Side-chain replacements in a minibinder for a Klebsiella oxytoca protein

Our target is a winged helix-turn-helix domain-containing protein from Klebsiella oxytoca.

Target sequence: MDAYNSNKDAEIYGYCIGENIEFRVCPPVLVNICTGRSIRLRPTMARLLGYFLQHARDKLISDSRIVSDVFEQYGLKCSQQRLWQAVRALKEVLSKCGFKREFIMRIRNSGFTLSDERVVTLFLRDPFDNQEG

Starting binder sequence: VRYLELEARDPDGGSATITLDLDTKRARINAADVANAYILLRVFVRLLEAHDLDVELDIDVDR

All the structures and binding effects here are computed, not measured, and could be mistaken.

Should the binder carry I39M, its predicted affinity will hold steady. In the binder's first helix, I39 rests against the target's C16. Methionine keeps that contact and also reaches the target's V120, but the extra nonpolar contact brings no clear benefit. The starting design remains the running best.

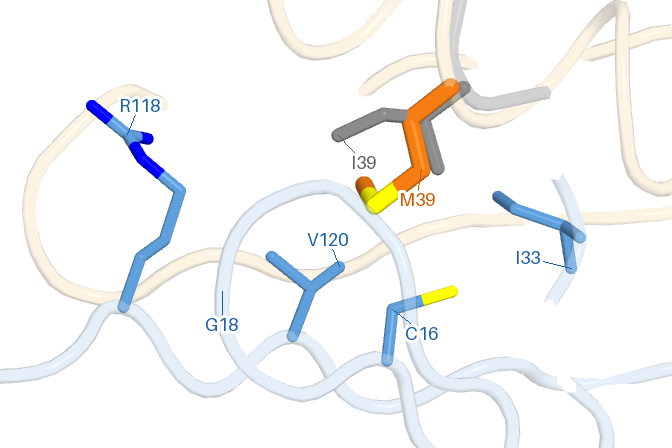
I39M near the target's C16, I33 and V120, with the old side chain gray, the new one orange and target residues blue. Only one of the repeated predictions is pictured each time, with dashes for its possible hydrogen bonds; only those that persist from model to model count as bonds in the text.

The L6F/R46K mutant loses affinity in the prediction. On the binder's first strand, L6 touches the target's L124, while phenylalanine spreads over Y13, L122 and F123 as well. In the helix, lysine meets the target's I33 but sits near its R24, another positive charge. Either repulsion or an awkward ring could be responsible, and we keep neither replacement.

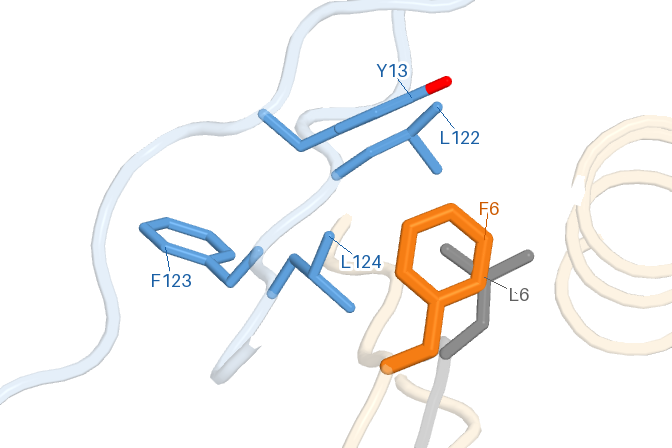
L6F with the target's Y13, L122, F123 and L124.

If N36M were made, modelled binding would probably be untouched. The helix residue N36 hydrogen-bonds to the target's R118, which methionine only grazes. Meanwhile the binder's R42 gains a hydrogen bond to the backbone of the target's E19, so the lost bond may be dispensable or simply offset. We keep asparagine.

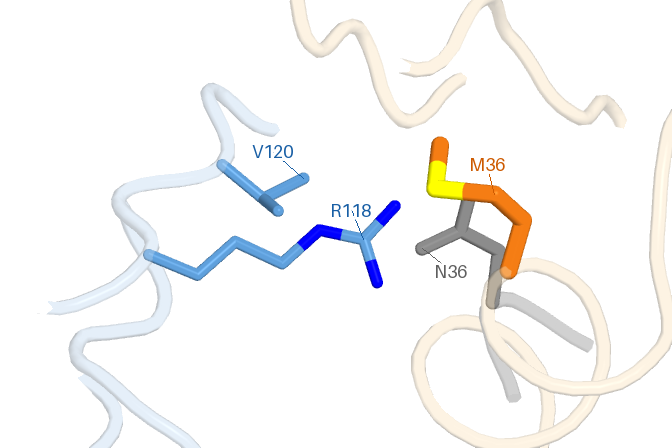
N36M beside the target's R118 and V120.

With Y3L/H51R in place, predicted binding rises. On the strand, leucine gives up the hydrogen bond and close contact that Y3 has with the target's R125. In the helix, H51 has no steady partner, whereas the longer, positively charged arginine forms a salt bridge with the target's D126. That bridge is the likelier explanation, although the replacements arrive together. This mutant becomes the running best.

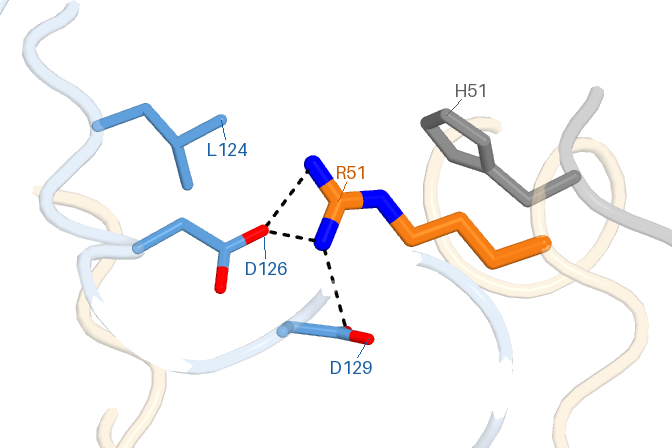
H51R with the target's L124, D126 and D129.

Were the binder to take on E5I, we would expect no change in binding. The strand residue E5 holds the target's R125 through a salt bridge and a hydrogen bond between backbones. Isoleucine keeps the backbone bond and trades the bridge for nonpolar contact, suggesting that the charge is optional. The running best stands.

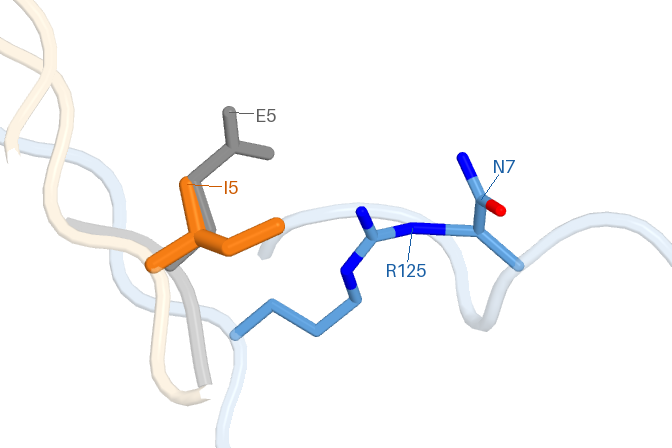
E5I near the target's N7 and R125.

After N36D, predicted binding is tentatively unchanged. Aspartate turns the hydrogen bond with the target's R118 into a salt bridge. The binder's D10 already pairs with that arginine, which may leave little for another acid to add. Again we keep asparagine.

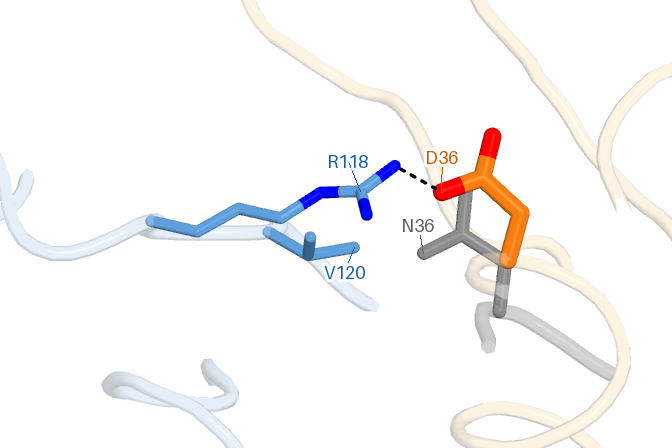
N36D beside the target's R118 and V120.

Should the binder carry L6A/A8S, its affinity is expected to fall. Alanine at position 6 is too short to keep leucine's hold on the target's L124. Farther along the strand, serine only skims the target's V120, T121 and L122, as A8 does. Lost nonpolar contact is a plausible cause, though serine's polarity and other shifting contacts may contribute. We set the pair aside.

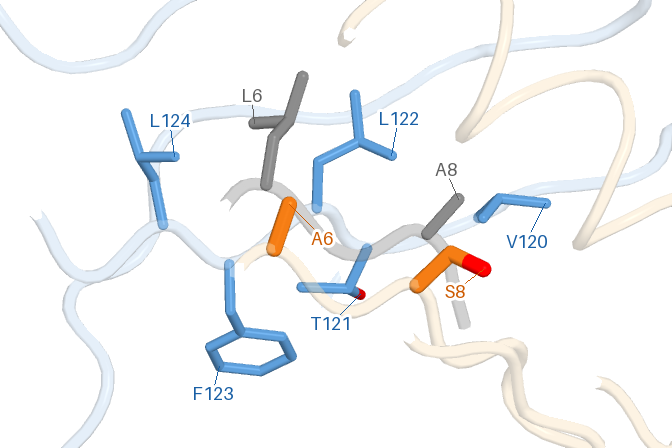
L6A/A8S along the target's V120 through L124.

The L3Y/R42Y mutant keeps its predicted affinity. Tyrosine returns to position 3 without recovering its hydrogen bond to the target's R125. In the helix, Y42 leans on the target's I33 just as arginine does, so this contact seems not to need a charge. Neither replacement is carried forward.

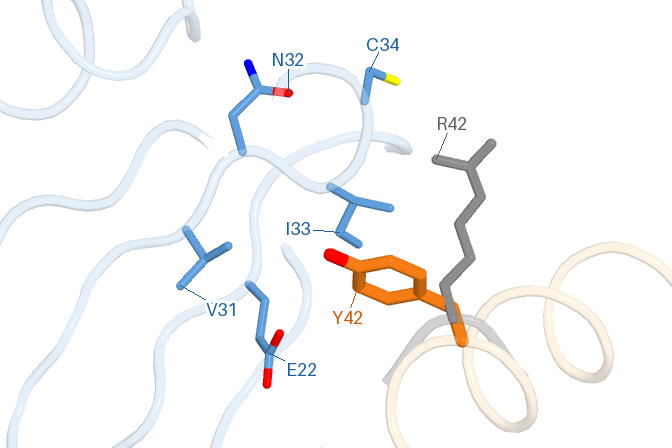
R42Y among the target's E22, V31, I33 and C34.

If E7M/R51Y were made, modelled binding would probably be compromised. Methionine preserves E7's backbone hydrogen bond to the target's F123 and adds side-chain contact with it. Tyrosine at position 51 meets the target's F128 but gives up the salt bridge to D126. We might infer that the bridge outweighs these new contacts, though neither replacement is tested alone. The running best stays.

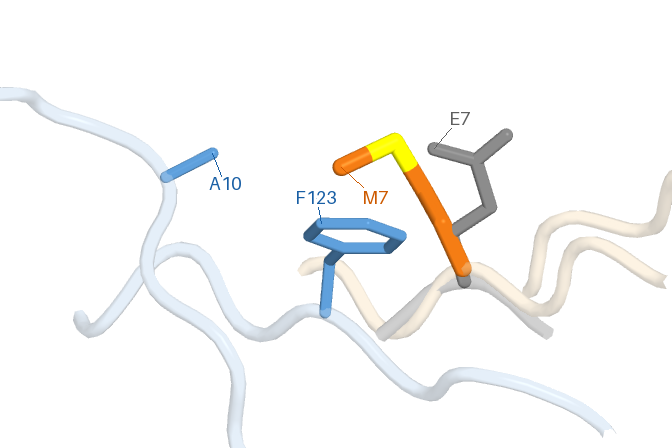
E7M near the target's A10 and F123.

With L6Y/R51Q in place, predicted binding falls sharply. The model cannot place this binder reliably, so we have no new contacts to read. A large ring with a polar tip replaces the leucine against the target's L124, and neutral glutamine cannot form a salt bridge with D126. Either or both could matter, and we drop the pair.

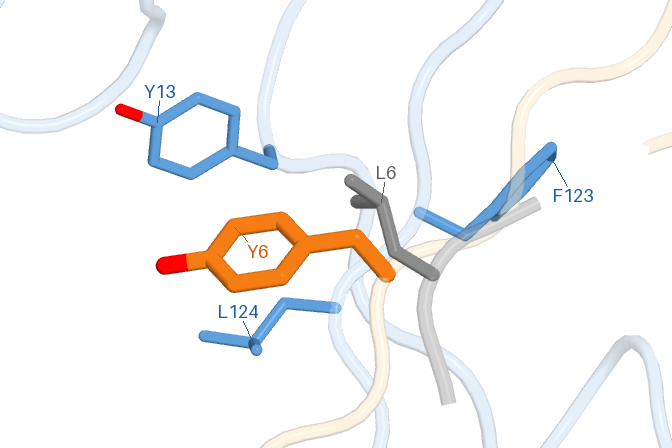
L6Y with the target's Y13, F123 and L124.

Were the binder to take on P11L, the predicted result would be an improvement in binding. In the loop after the first strand, P11 touches the target's R57 and makes a backbone hydrogen bond to it. Leucine keeps both and extends to the target's A56 and V119, probably burying more nonpolar surface. The binder's R46 also gains a salt bridge with the target's E22. This is our new running best.

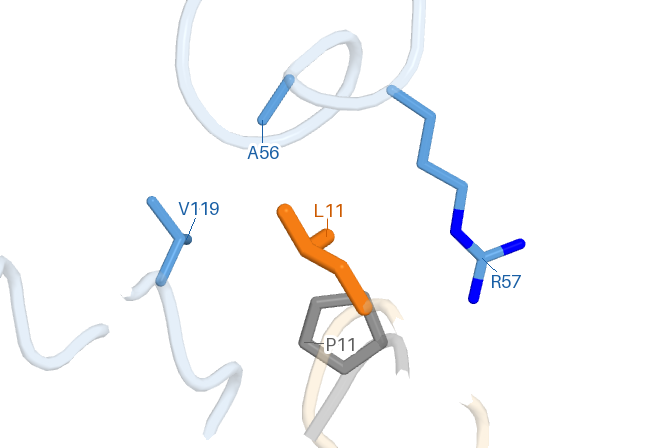
P11L with the target's A56, R57 and V119.

After A8L/D10I, modelled binding is greatly reduced. Leucine presses against the target's V120 and L122, which A8 hardly reaches. Isoleucine loses D10's salt bridge to the target's R118 and makes little contact in return. The lost bridge, crowding between the strands, or both could explain the drop. We keep A8 and D10.

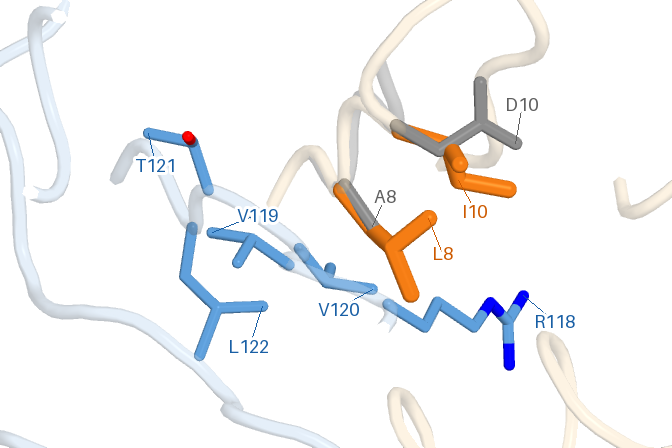
A8L/D10I along the target's R118 through L122.

Should the binder carry L47V, its computed affinity will hold steady. The helix residue L47 lies against the target's Y13, and valine touches both Y13 and L124, while the binder's R46 slips off the target's I33. A smaller nonpolar side chain appears sufficient, but the running best keeps leucine.

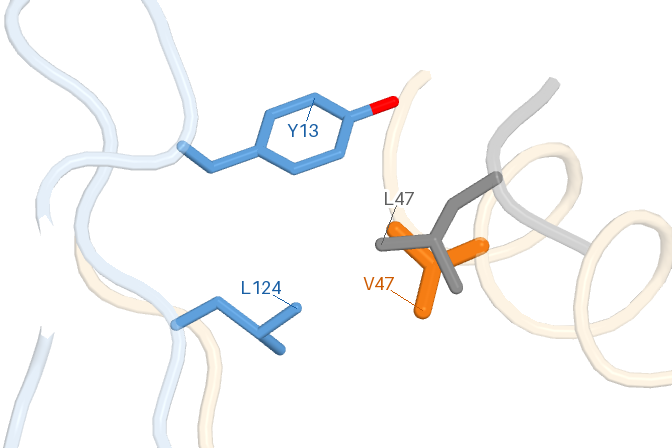
L47V with the target's Y13 and L124.

The E5T mutant keeps its affinity in the prediction. Threonine loses both the salt bridge and the side-chain contact with the target's R125, leaving the backbone hydrogen bond. Together with E5I, this suggests that strand pairing is what matters at this position. We stay with glutamate.

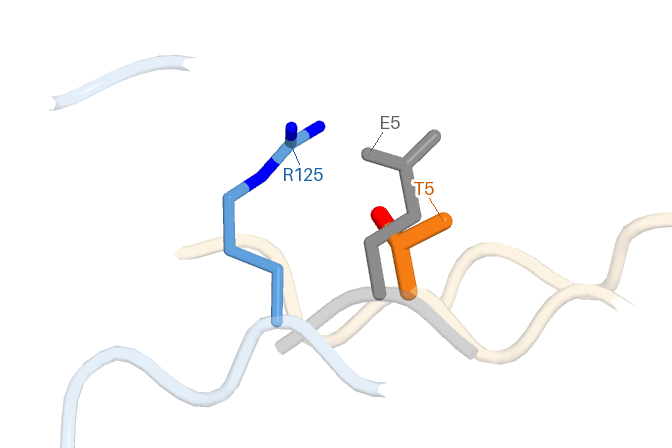
E5T beside the target's R125.

If L6M were made, predicted binding would probably be improved. Methionine retains leucine's contact with the target's L124 and reaches Y13, while the binder's L4 settles against the target's D126 and P127. Phenylalanine also reaches Y13, yet its mutant fares worse, so methionine's slim, flexible shape may be the advantage, although that earlier mutant also carries R46K. L6M joins the running best.

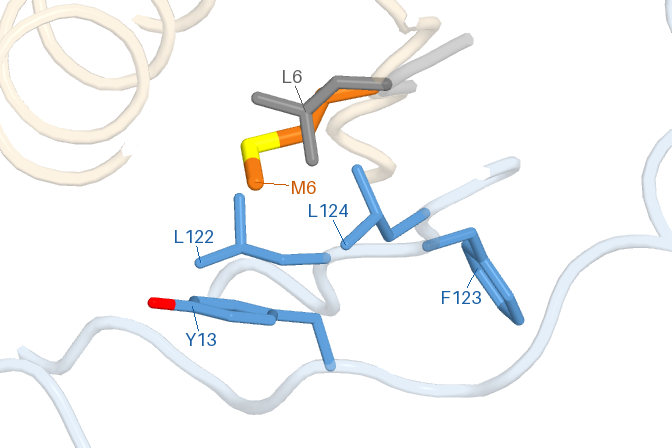
L6M with the target's Y13, L122, F123 and L124.

With E5T/L22V in place, modelled binding stays level. Threonine again keeps only the backbone bond to the target's R125. The binder's loop residue L22 touches the target's P127 and F128, and the shorter valine holds just F128. The binder's R2 picks up P127, perhaps compensating. We take neither replacement forward.

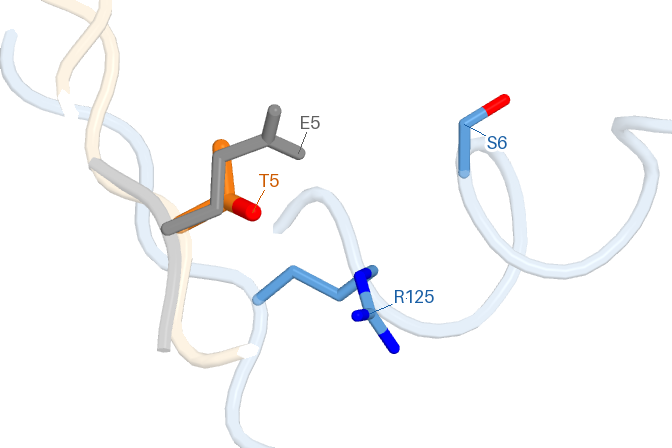
E5T near the target's S6 and R125.

Were the binder to take on V43A/L47V, we would expect no change in binding. These helix residues both shrink. Position 43 keeps the target's L122 but loses its E22, and position 47 keeps Y13 but loses L124. The binder's R42 also loses a hydrogen bond to the target's N20. The contacts do not explain why these losses cost so little. The running best stands.

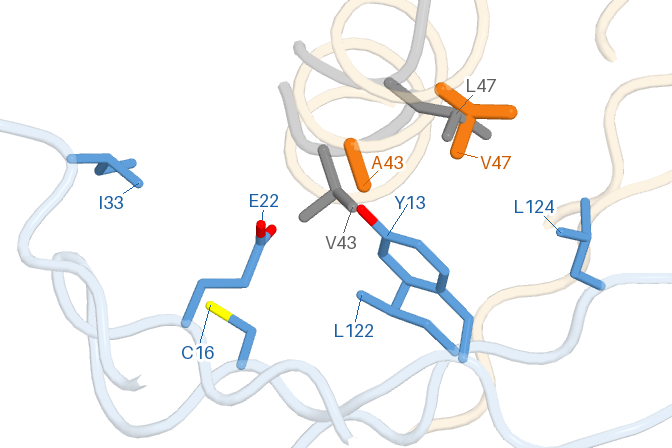
V43A/L47V facing the target's Y13, E22, L122 and L124.

After L22V, predicted binding is tentatively unchanged. On its own, valine again keeps the target's F128 and lets go of P127, which the binder's R2 takes up. This loop position seems to tolerate a shorter nonpolar side chain, and we retain leucine.

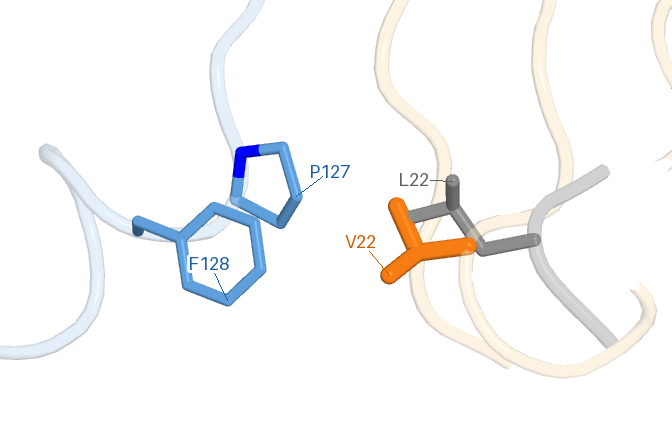
L22V with the target's P127 and F128.

The best design overall therefore carries Y3L/L6M/P11L/H51R, and it is predicted to bind far better than the starting design, with a confidently modelled interface.

Final binder sequence: VRLLEMEARDLDGGSATITLDLDTKRARINAADVANAYILLRVFVRLLEARDLDVELDIDVDR

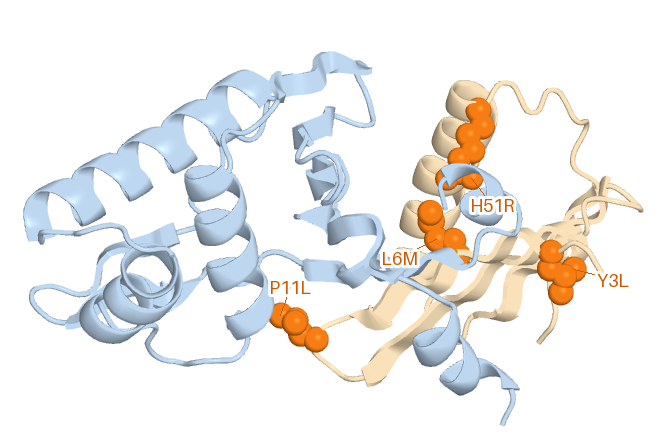
The final complex, with the target pale blue, the binder pale orange and side chains that differ from the start as orange spheres.

So what does this target want? The predictions favor a binder strand that pairs, through positions 5, 7 and 9, with the backbone of the target's R125, F123 and T121. They favor flexible, nonpolar methionine at binder position 6, against the target's Y13 and L124, and leucine at position 11, against its A56, R57 and V119. They also appear to favor opposite charges near each end of that target strand, with the binder's D10 meeting R118 and its R51 meeting D126.

Along the binder's helix, nonpolar side chains at positions 39, 43 and 47 cover the target's C16, L122 and Y13, with some freedom in size. Binder positions 5, 22, 36 and 42 also tolerate the alternatives tried. The predictions argue against an aromatic ring or alanine at position 6, against replacing A8 with something bulky or polar, and against removing the charge at 10 or 51. Those warnings all come from paired replacements, so the blame for each remains uncertain.